# Minibinder variants against a MarR family transcriptional regulator

The target was a MarR family transcriptional regulator from Betaproteobacteria.

Target sequence: MSQGSTDTPTLSNLLCYALYSSSLAMSRVYRPLLAGLSLTYPQYLVLMVLWTQDGLTVSDIGESLSLNSATLTPLLKRMETTGYIHRARSSDDERQVVVSLTGKGQQTRHESARIMACISEASGLSDKKMAEMCLQLNSLRDHLNQTA

Starting minibinder: SARKRRILRKAKEYIDDFENGVADKLDDDDRRDFLAAIKDLRKSIRDGVRAGDPDQGQFMILEEIIMDSLGNDPDLLQKLDDAFLKLFILLFVN

Here is the predicted structure of the unmutated complex.
């Protein structure tokens, strides 16, 4: 296998692929756990943000998830259609859309402990190792964002 | 540039093959959602490649949206995985 192709196994390429493939594997573990709730993994992440602080703008949610508002809008429209959130223009600034949980969205929080336990078991990591990995990944992200 | 044109041509080929292998197997509602998401994927890739900065976050969100339109059909989900791995390598592994 030669250097310089998209399939070349360099150290840089291996890290990039490892990050992508791990993210996909995580999404696939979440999918059957979320299927009974009619949620996708990104939608579940939105709920996690709102369970921490409800009544956020689309921009606020994007900052929390490192996604821009244009990427979130179609995802949020679908969550509204399935009854998890309400979207409304802010009375203080009509350019902003405020997102809040419905009763269904709030009640779904009861599932989060079960889902997290299943994810922890599927990962094969102790709580300590999981915390260490999160710190390393967050540090990597912050460093990459500074050099980009 | 020649490199950007090559990347766009290959991305189009991968998406066309995927779309052609999937669209006729979906019911009308799922096909509509699928084709809309495919259109958004094509635009995201075009804009990102032309700017020299493909948006990996948008790519991954669009993959999930497309996955939703495929239901639980293992053959269609395998086609998704194959297509998106090719696209990821093309767009992000250089």
């Amino acid at each position: 296998m030669s250097q310089g192709s998209t399939d070349t196994p360099t150290l840089s390429n291996l890290l990039c692929y490892a990050l992508y493939s791990s993210s996909l594997a995580m999404s696939r573990v979440y999918r059957p756990l979320l299927a009974g709730l009619s949620l996708t993994y990104p939608q579940y992440l939105v709920l996690m943000v709102l369970w921490t602080q409800d009544g956020l703008t689309v921009s606020d949610i994007g900052e929390s998830l490192s996604l821009n508002s244009a990427t979130l809008t179609p995802l949020l429209k679908r969550m509204e259609t399935t009854g998890y959130i309400h979207r409304a223009r802010s009375s203080d600034d009509e350019r902003q859309v405020v997102v809040s949980l419905t009763g269904k969205g709030q009640q779904t929080r009861h599932e989060s402990a079960r889902i997290m336990a299943c994810i922890s078991e599927a990962s094969g990591l102790s709580d300590k190792k999981m915390a260490e990995m999160c710190l390393q990944l967050n540090s990597l992200r912050d460093h990459l964002n500074q050099t980009a | 540039s020649a490199r950007k044109r090559r990347i766009l041509r290959k991305a189009k080929e991968y998406i066309d093959d995927f779309e052609n292998g999937v669209a006729d197997k979906l019911d009308d509602d799922d096909r509509r959602d699928f084709l809309a998401a495919i259109k958004d994927l094509r635009k995201s890739i075009r804009d990102g490649v032309r700017a020299g900065d493909p948006d990996q976050g948008q790519f991954m969100i669009l993959e999930e949206i497309i996955m939703d339109s495929l239901g639980n059909d293992p053959d269609l989900l395998q086609k998704l995985d194959d297509a998106f791995l090719k696209l990821f390598i093309l767009l992000f592994v250089n």

However plausible they look, the structures and binding effects described here were predicted, not measured.

## Binder helix 2 and the acidic contacts

In trial 1, binder alanine 37 was changed to phenylalanine, and the variant came out ahead of the starting design in the prediction. Ala37, on helix 2, had made no consistent contact with the target, whereas the new ring rested against target Pro74. Aromatic rings pair well with proline, and the longer side chain probably covered a surface that a methyl group could not reach. This variant became the baseline.

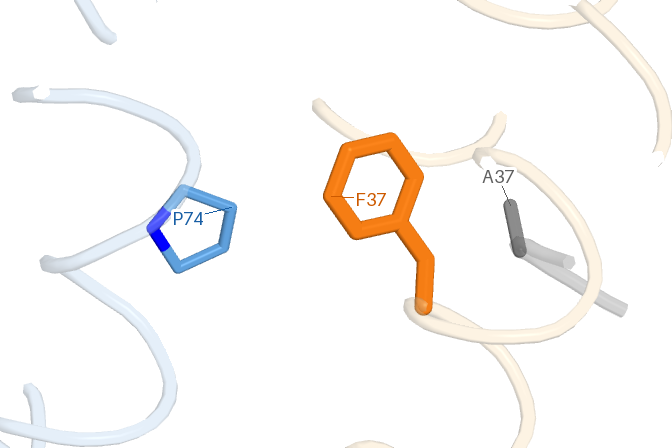
Binder alanine 37 to phenylalanine beside target Pro74, with the old side chain in gray, the new one in orange and the target residue in blue. Here and below, any dashes link polar atoms that lie close in one sampled model; the text goes by what most predictions agree on, which may be fewer bonds.

Trial 2 changed binder aspartate 33 to proline and aspartate 68 to glycine, a pair predicted to weaken binding greatly. In the baseline, Asp33 formed a salt bridge with target Arg78, and Asp68 on helix 3 hydrogen bonded to target Thr40. The variant could not be placed reliably on the target and was dropped. Each mutation removed a carboxylate and introduced a residue that tends to destabilize helices, so either could have been responsible.

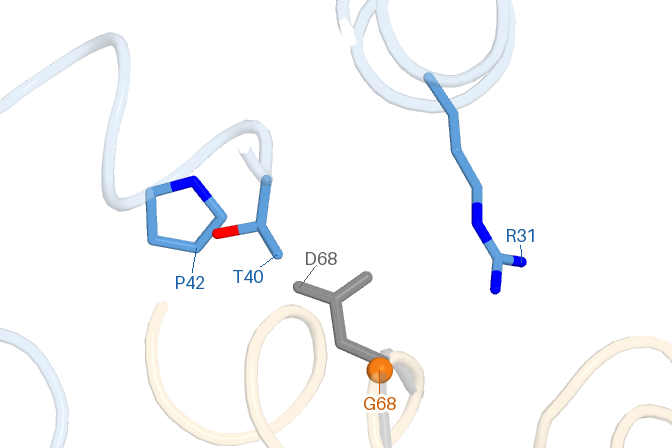
Binder aspartate 68 to glycine, overlaid on the baseline pose near target Arg31, Thr40 and Pro42.

## The surface around target Tyr20

With binder phenylalanine 59 changed to valine and phenylalanine 88 to leucine, trial 3 was far inferior by the score. Both rings had leaned on target Tyr20, and Phe88, on helix 4, also met target Cys16 and Tyr17. No dependable binding mode emerged for the variant. The replacements were still hydrophobic, which suggested that size or aromatic shape mattered at one or both positions. Both phenylalanines stayed.

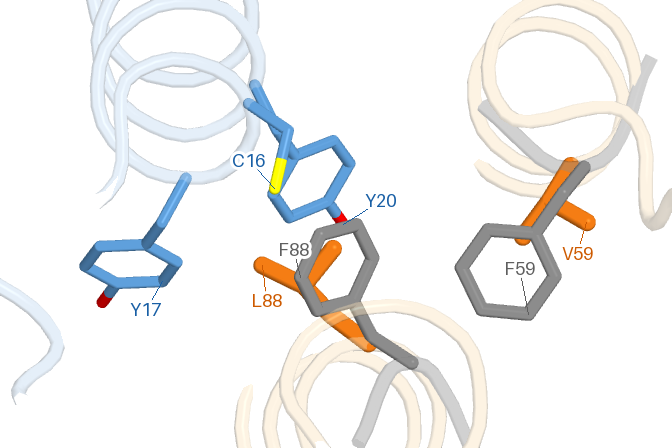
Binder phenylalanine 88 to leucine and phenylalanine 59 to valine, with target Cys16, Tyr17 and Tyr20.

Trial 4, binder glutamate 63 to leucine, came out behind in the prediction. Glu63 had hydrogen bonded to target Tyr20 while lying against that ring and target Leu24. Leucine could offer nonpolar contact but no hydrogen bond, a likely reason for the setback, although the variant's position on the target was too uncertain to confirm it. The glutamate was retained.

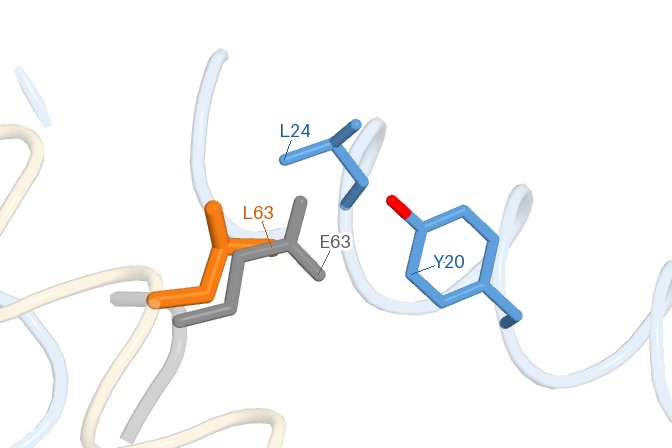
Binder glutamate 63 to leucine, next to target Tyr20 and Leu24.

Trial 5 combined binder aspartate 40 to tyrosine with phenylalanine 59 to arginine and was predicted to weaken binding sharply. Asp40 had only grazed target Ala70, Thr71 and Pro74, while Phe59 sat against target Tyr20. The variant gave no trustworthy complex and was set aside. Trading the ring for a flexible, charged side chain may have disrupted the Tyr20 patch, but the added bulk at position 40 could also have contributed.

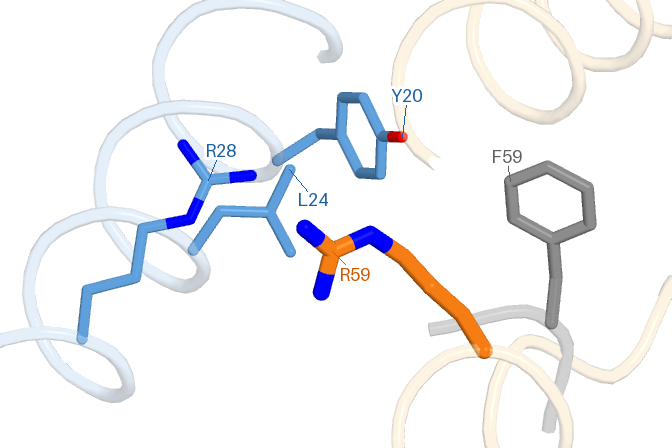
Binder phenylalanine 59 to arginine, superimposed on the baseline pose with target Tyr20, Leu24 and Arg28.

Binder phenylalanine 88 to isoleucine was the only mutation in trial 6, which fell far behind in the prediction. Phe88 had spanned target Cys16, Tyr17 and Tyr20, and without it the binder had no well-defined placement. A shorter, branched side chain probably could not cover the same surface as the flat ring. The baseline stood.

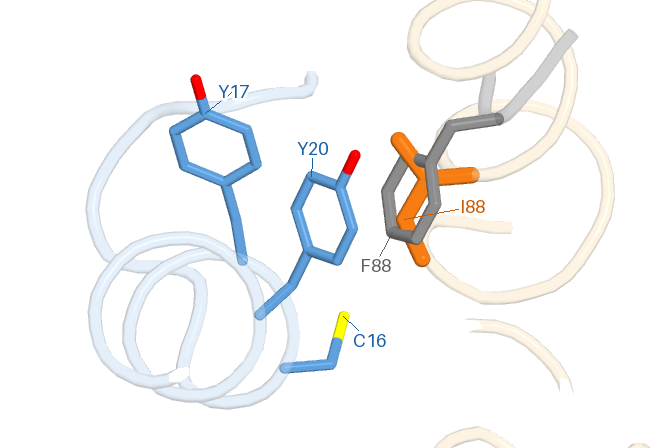
Binder phenylalanine 88 to isoleucine, facing target Cys16, Tyr17 and Tyr20.

## Binder helix 3 near target Pro42 and Thr71

Trial 7 changed binder isoleucine 61 to serine and glutamate 64 to tyrosine, and the result was far superior by the score. Ile61 had rested on target Leu67, whereas Ser61 only skimmed target Ser66, Leu67, Asn68 and Thr71. Glu64 had hydrogen bonded to target Ser27 and touched target Pro42. Tyr64 gave up that bond and settled against target Tyr41, Pro42, Leu45 and Leu67, a largely nonpolar cluster that seemed better suited to a ring than to a carboxylate.

The binder also shifted. Its Ile65 gained contact with target Thr71, and its Met67 with target Tyr41 and Pro42, while binder Glu63, Phe88 and Ile89 lost contact with target Leu24, Tyr17 and Leu11, respectively. The small serine may have made room for this movement, so neither mutation could be credited alone. Both entered the baseline.

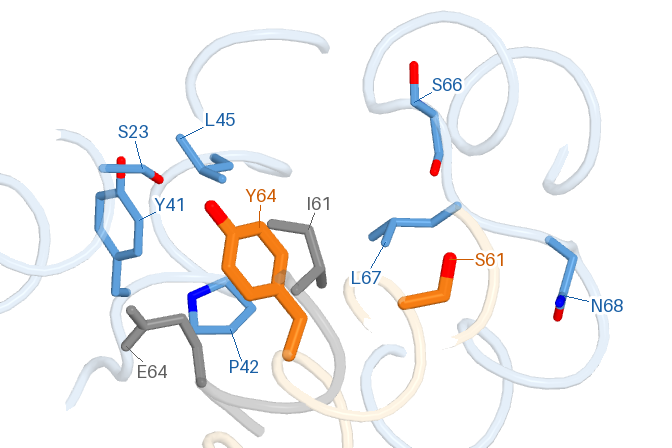
Binder glutamate 64 to tyrosine and isoleucine 61 to serine, among target residues including Tyr41, Pro42, Leu45 and Leu67.

Changing binder methionine 67 to phenylalanine in trial 8 was predicted to weaken binding. The ring kept methionine's contacts with target Tyr41 and Pro42 and added target Arg31 and Thr40. Elsewhere, binder Leu85 replaced binder Asp81 against target Leu24, and binder Ile89 regained target Leu11. These contacts did not explain the decline, though flexible methionine may simply have fitted with less strain. Met67 was kept.

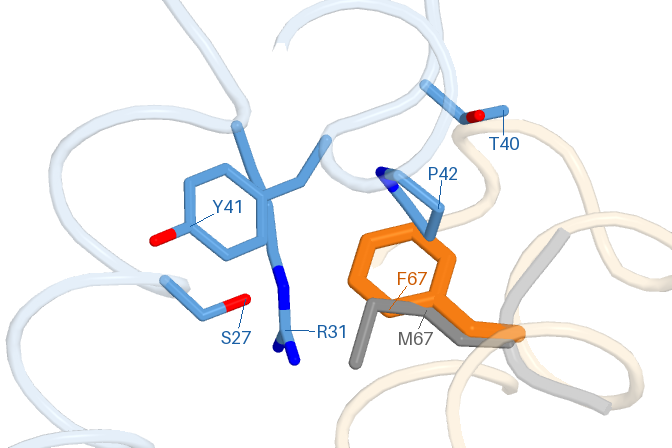
Binder methionine 67 to phenylalanine, with target Ser27, Arg31, Thr40, Tyr41 and Pro42.

Trial 9 paired binder isoleucine 65 to histidine with leucine 77 to serine and was inferior by the score. Ile65 had lain against target Thr71 and Leu75. His65 hydrogen bonded to the backbone and side chain of Thr71 and touched target Leu72, but lost Leu75. Ser77 kept the leucine's contact with target Arg31 and added a hydrogen bond, and target Leu24 again passed from binder Asp81 to Leu85. The new bonds may not have repaid the cost of taking polar groups out of water. Neither mutation was carried forward.

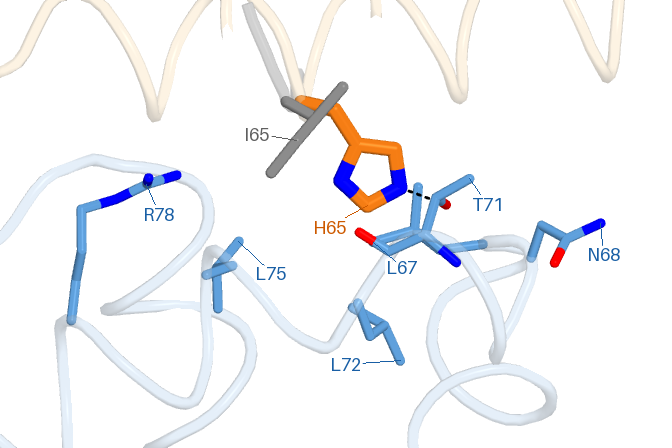
Binder isoleucine 65 to histidine, near target residues including Thr71, Leu72 and Leu75.

## The target's Arg28, Arg31 and Arg78

In trial 10, binder aspartate 81 to tyrosine and phenylalanine 84 to isoleucine together came out far behind in the prediction. Asp81 had formed salt bridges with target Arg28 and Arg31 and touched target Leu24, but Tyr81 merely lay against Arg28. Ile84 made fuller contact with target Tyr20 than Phe84 had. Binder Met67 also reached target Ser27, while binder Pro74 and the backbone of binder Asn72 engaged target Arg31. Lost charge pairing plausibly outweighed these gains, although the two mutations were not tested separately. Both were discarded.

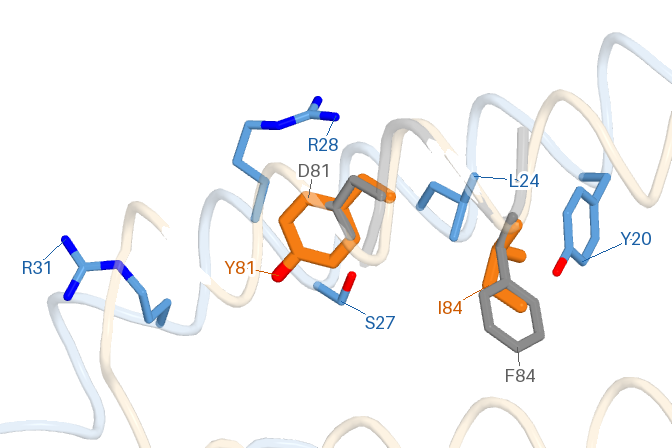
Binder aspartate 81 to tyrosine and phenylalanine 84 to isoleucine, with target Tyr20, Leu24, Ser27, Arg28 and Arg31.

Trial 11 changed binder aspartate 68 to glutamine and aspartate 81 to isoleucine, which was predicted to weaken binding severely. In this baseline, Asp68 hydrogen bonded to target Thr40 and Gln43, touched target Leu75 and formed a salt bridge with target Arg78. The mutations removed both that charge and the one facing target Arg28 and Arg31, which may be why no reliable arrangement of the complex emerged. The aspartates remained.

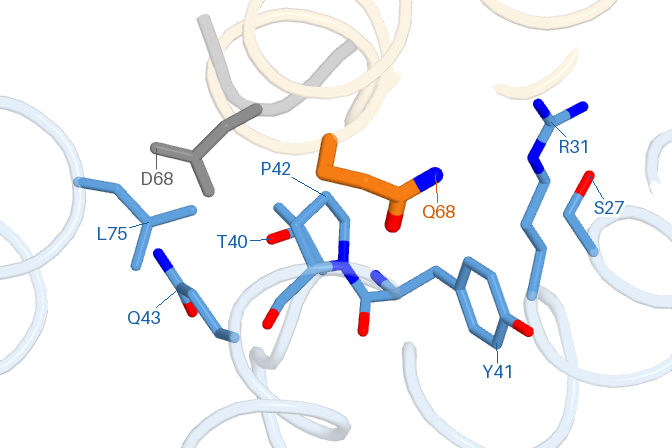
Binder aspartate 68 to glutamine, overlaid on the baseline pose near target residues including Thr40, Gln43 and Leu75.

Trial 12, binder aspartate 68 to glutamate with phenylalanine 84 to asparagine, was far inferior by the score. Glu68 kept all of the aspartate's partners, and Asn84, like Phe84, only brushed target Tyr20. Binder Ile65 lost contact with target Leu75, but the contacts gave little account of so large a drop. The longer acid may have been strained, or Phe84 may have supported the binder's own fold. The baseline was unchanged.

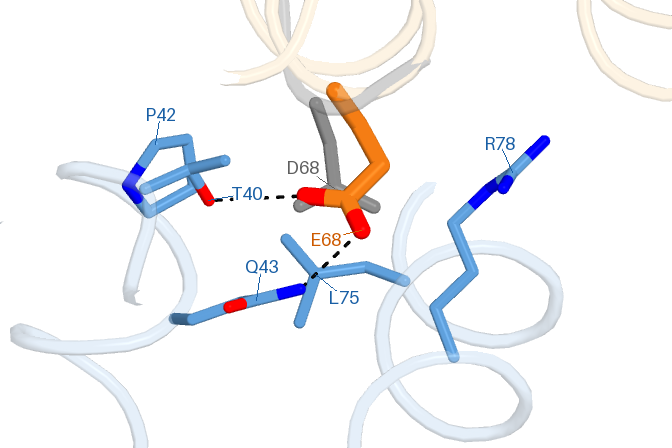
Binder aspartate 68 to glutamate, among target Thr40, Pro42, Gln43, Leu75 and Arg78.

## The target loops around Leu39 and Leu67

Binder isoleucine 65 to glycine and asparagine 72 to histidine, made together in trial 13, were predicted to strengthen binding. Gly65 lost the isoleucine's contact with target Leu75 and scarcely reached target Thr71. In a binder loop, Asn72 had touched target Ala35 and hydrogen bonded to the backbone of target Leu39. His72 exchanged that bond for broader contact across target Ala35, Ser38, Leu39 and Thr40.

Binder Phe37 also gained contact with target Thr71, and binder Ser61 settled against target Leu67 and bonded through its backbone to Thr71. The histidine's wider coverage, a closer approach allowed by glycine, or both could have helped. The pair joined the baseline.

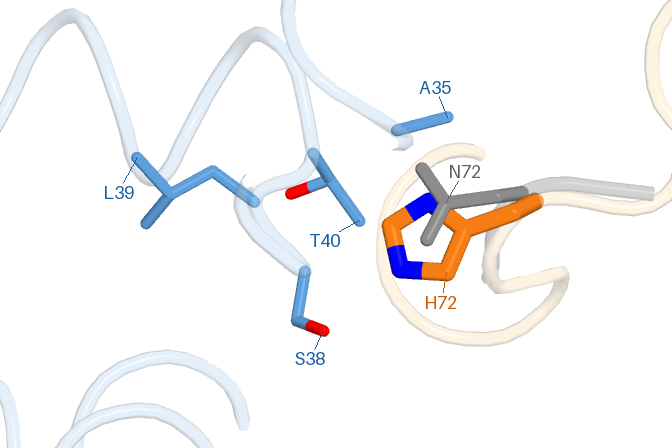
Binder asparagine 72 to histidine, beside target Ala35, Ser38, Leu39 and Thr40.

Trial 14 changed binder serine 61 to leucine and serine 69 to tryptophan, and it came out far behind in the prediction. Leu61 still touched target Leu67 but lost the serine's hydrogen bonds to target Thr71 and the backbone of target Asn68. Trp69, like Ser69, made only glancing contact with target Arg78. Binder Asp30 and Asp33 lost their salt bridges to that arginine, and binder Phe37 lost target Thr71. Extra bulk at either position may have displaced helix 2 from its partners. Both serines were kept.

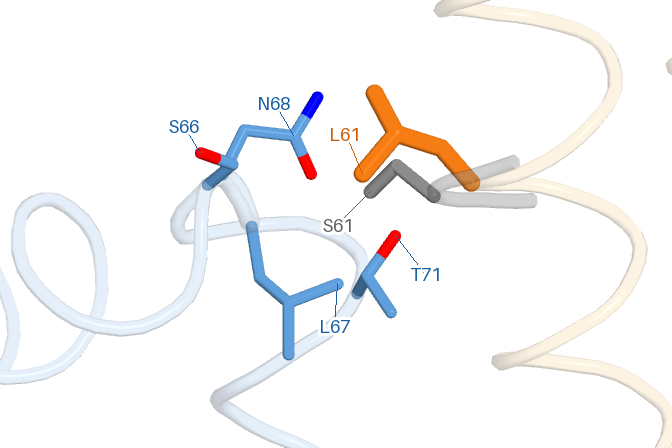
Binder serine 61 to leucine, with target Ser66, Leu67, Asn68 and Thr71.

In trial 15, binder aspartate 68 to leucine was predicted to weaken binding greatly. Leucine resembles aspartate in shape but could supply neither the hydrogen bonds to target Thr40 and Gln43 nor the salt bridge to target Arg78. The variant had no credible placement and was not adopted. As a single mutation, it gave the clearest evidence that this polar network mattered.

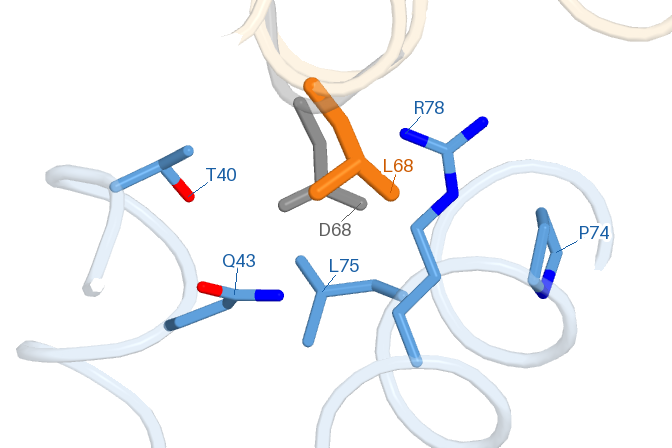
Binder aspartate 68 to leucine, near target Thr40, Gln43, Pro74, Leu75 and Arg78.

## The interface as a whole

The best design was the variant from trial 13, far superior to the start by the score and with a confidently predicted interface. It carried alanine 37 to phenylalanine, isoleucine 61 to serine, glutamate 64 to tyrosine, isoleucine 65 to glycine and asparagine 72 to histidine.

Final sequence: SARKRRILRKAKEYIDDFENGVADKLDDDDRRDFLAFIKDLRKSIRDGVRAGDPDQGQFMSLEYGIMDSLGHDPDLLQKLDDAFLKLFILLFVN

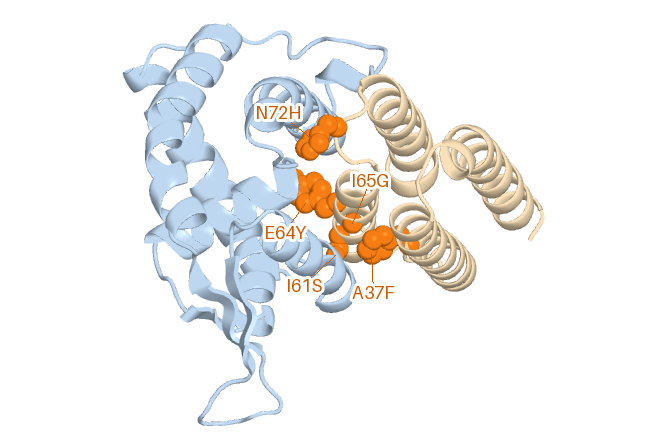
The whole final complex, with the target in pale blue, the binder in pale orange and the side chains that differ from the start as orange spheres.

The predictions favored aromatic binder residues on the target's nonpolar patches: Phe37 at target Pro74, Tyr64 among target Tyr41, Pro42, Leu45 and Leu67, and Phe88, probably with Phe59, at target Tyr20. They also favored acids opposite polar and basic groups, with binder Asp68 at target Thr40, Gln43 and Arg78, and binder Glu63 bonded to target Tyr20. On the evidence of paired mutations only, they preferred binder Asp81 facing target Arg28 and Arg31, small residues at binder positions 61 and 65 near target Thr71, and binder His72 along the loop around target Leu39.

The changes to avoid, by these predictions, were aliphatic replacements for binder Phe88, Asp68 or Glu63, phenylalanine in place of binder Met67, and added bulk at binder positions 61 and 69 together. Extra contacts alone did not ensure a better prediction, and matching each patch in size, shape and charge appeared to matter more.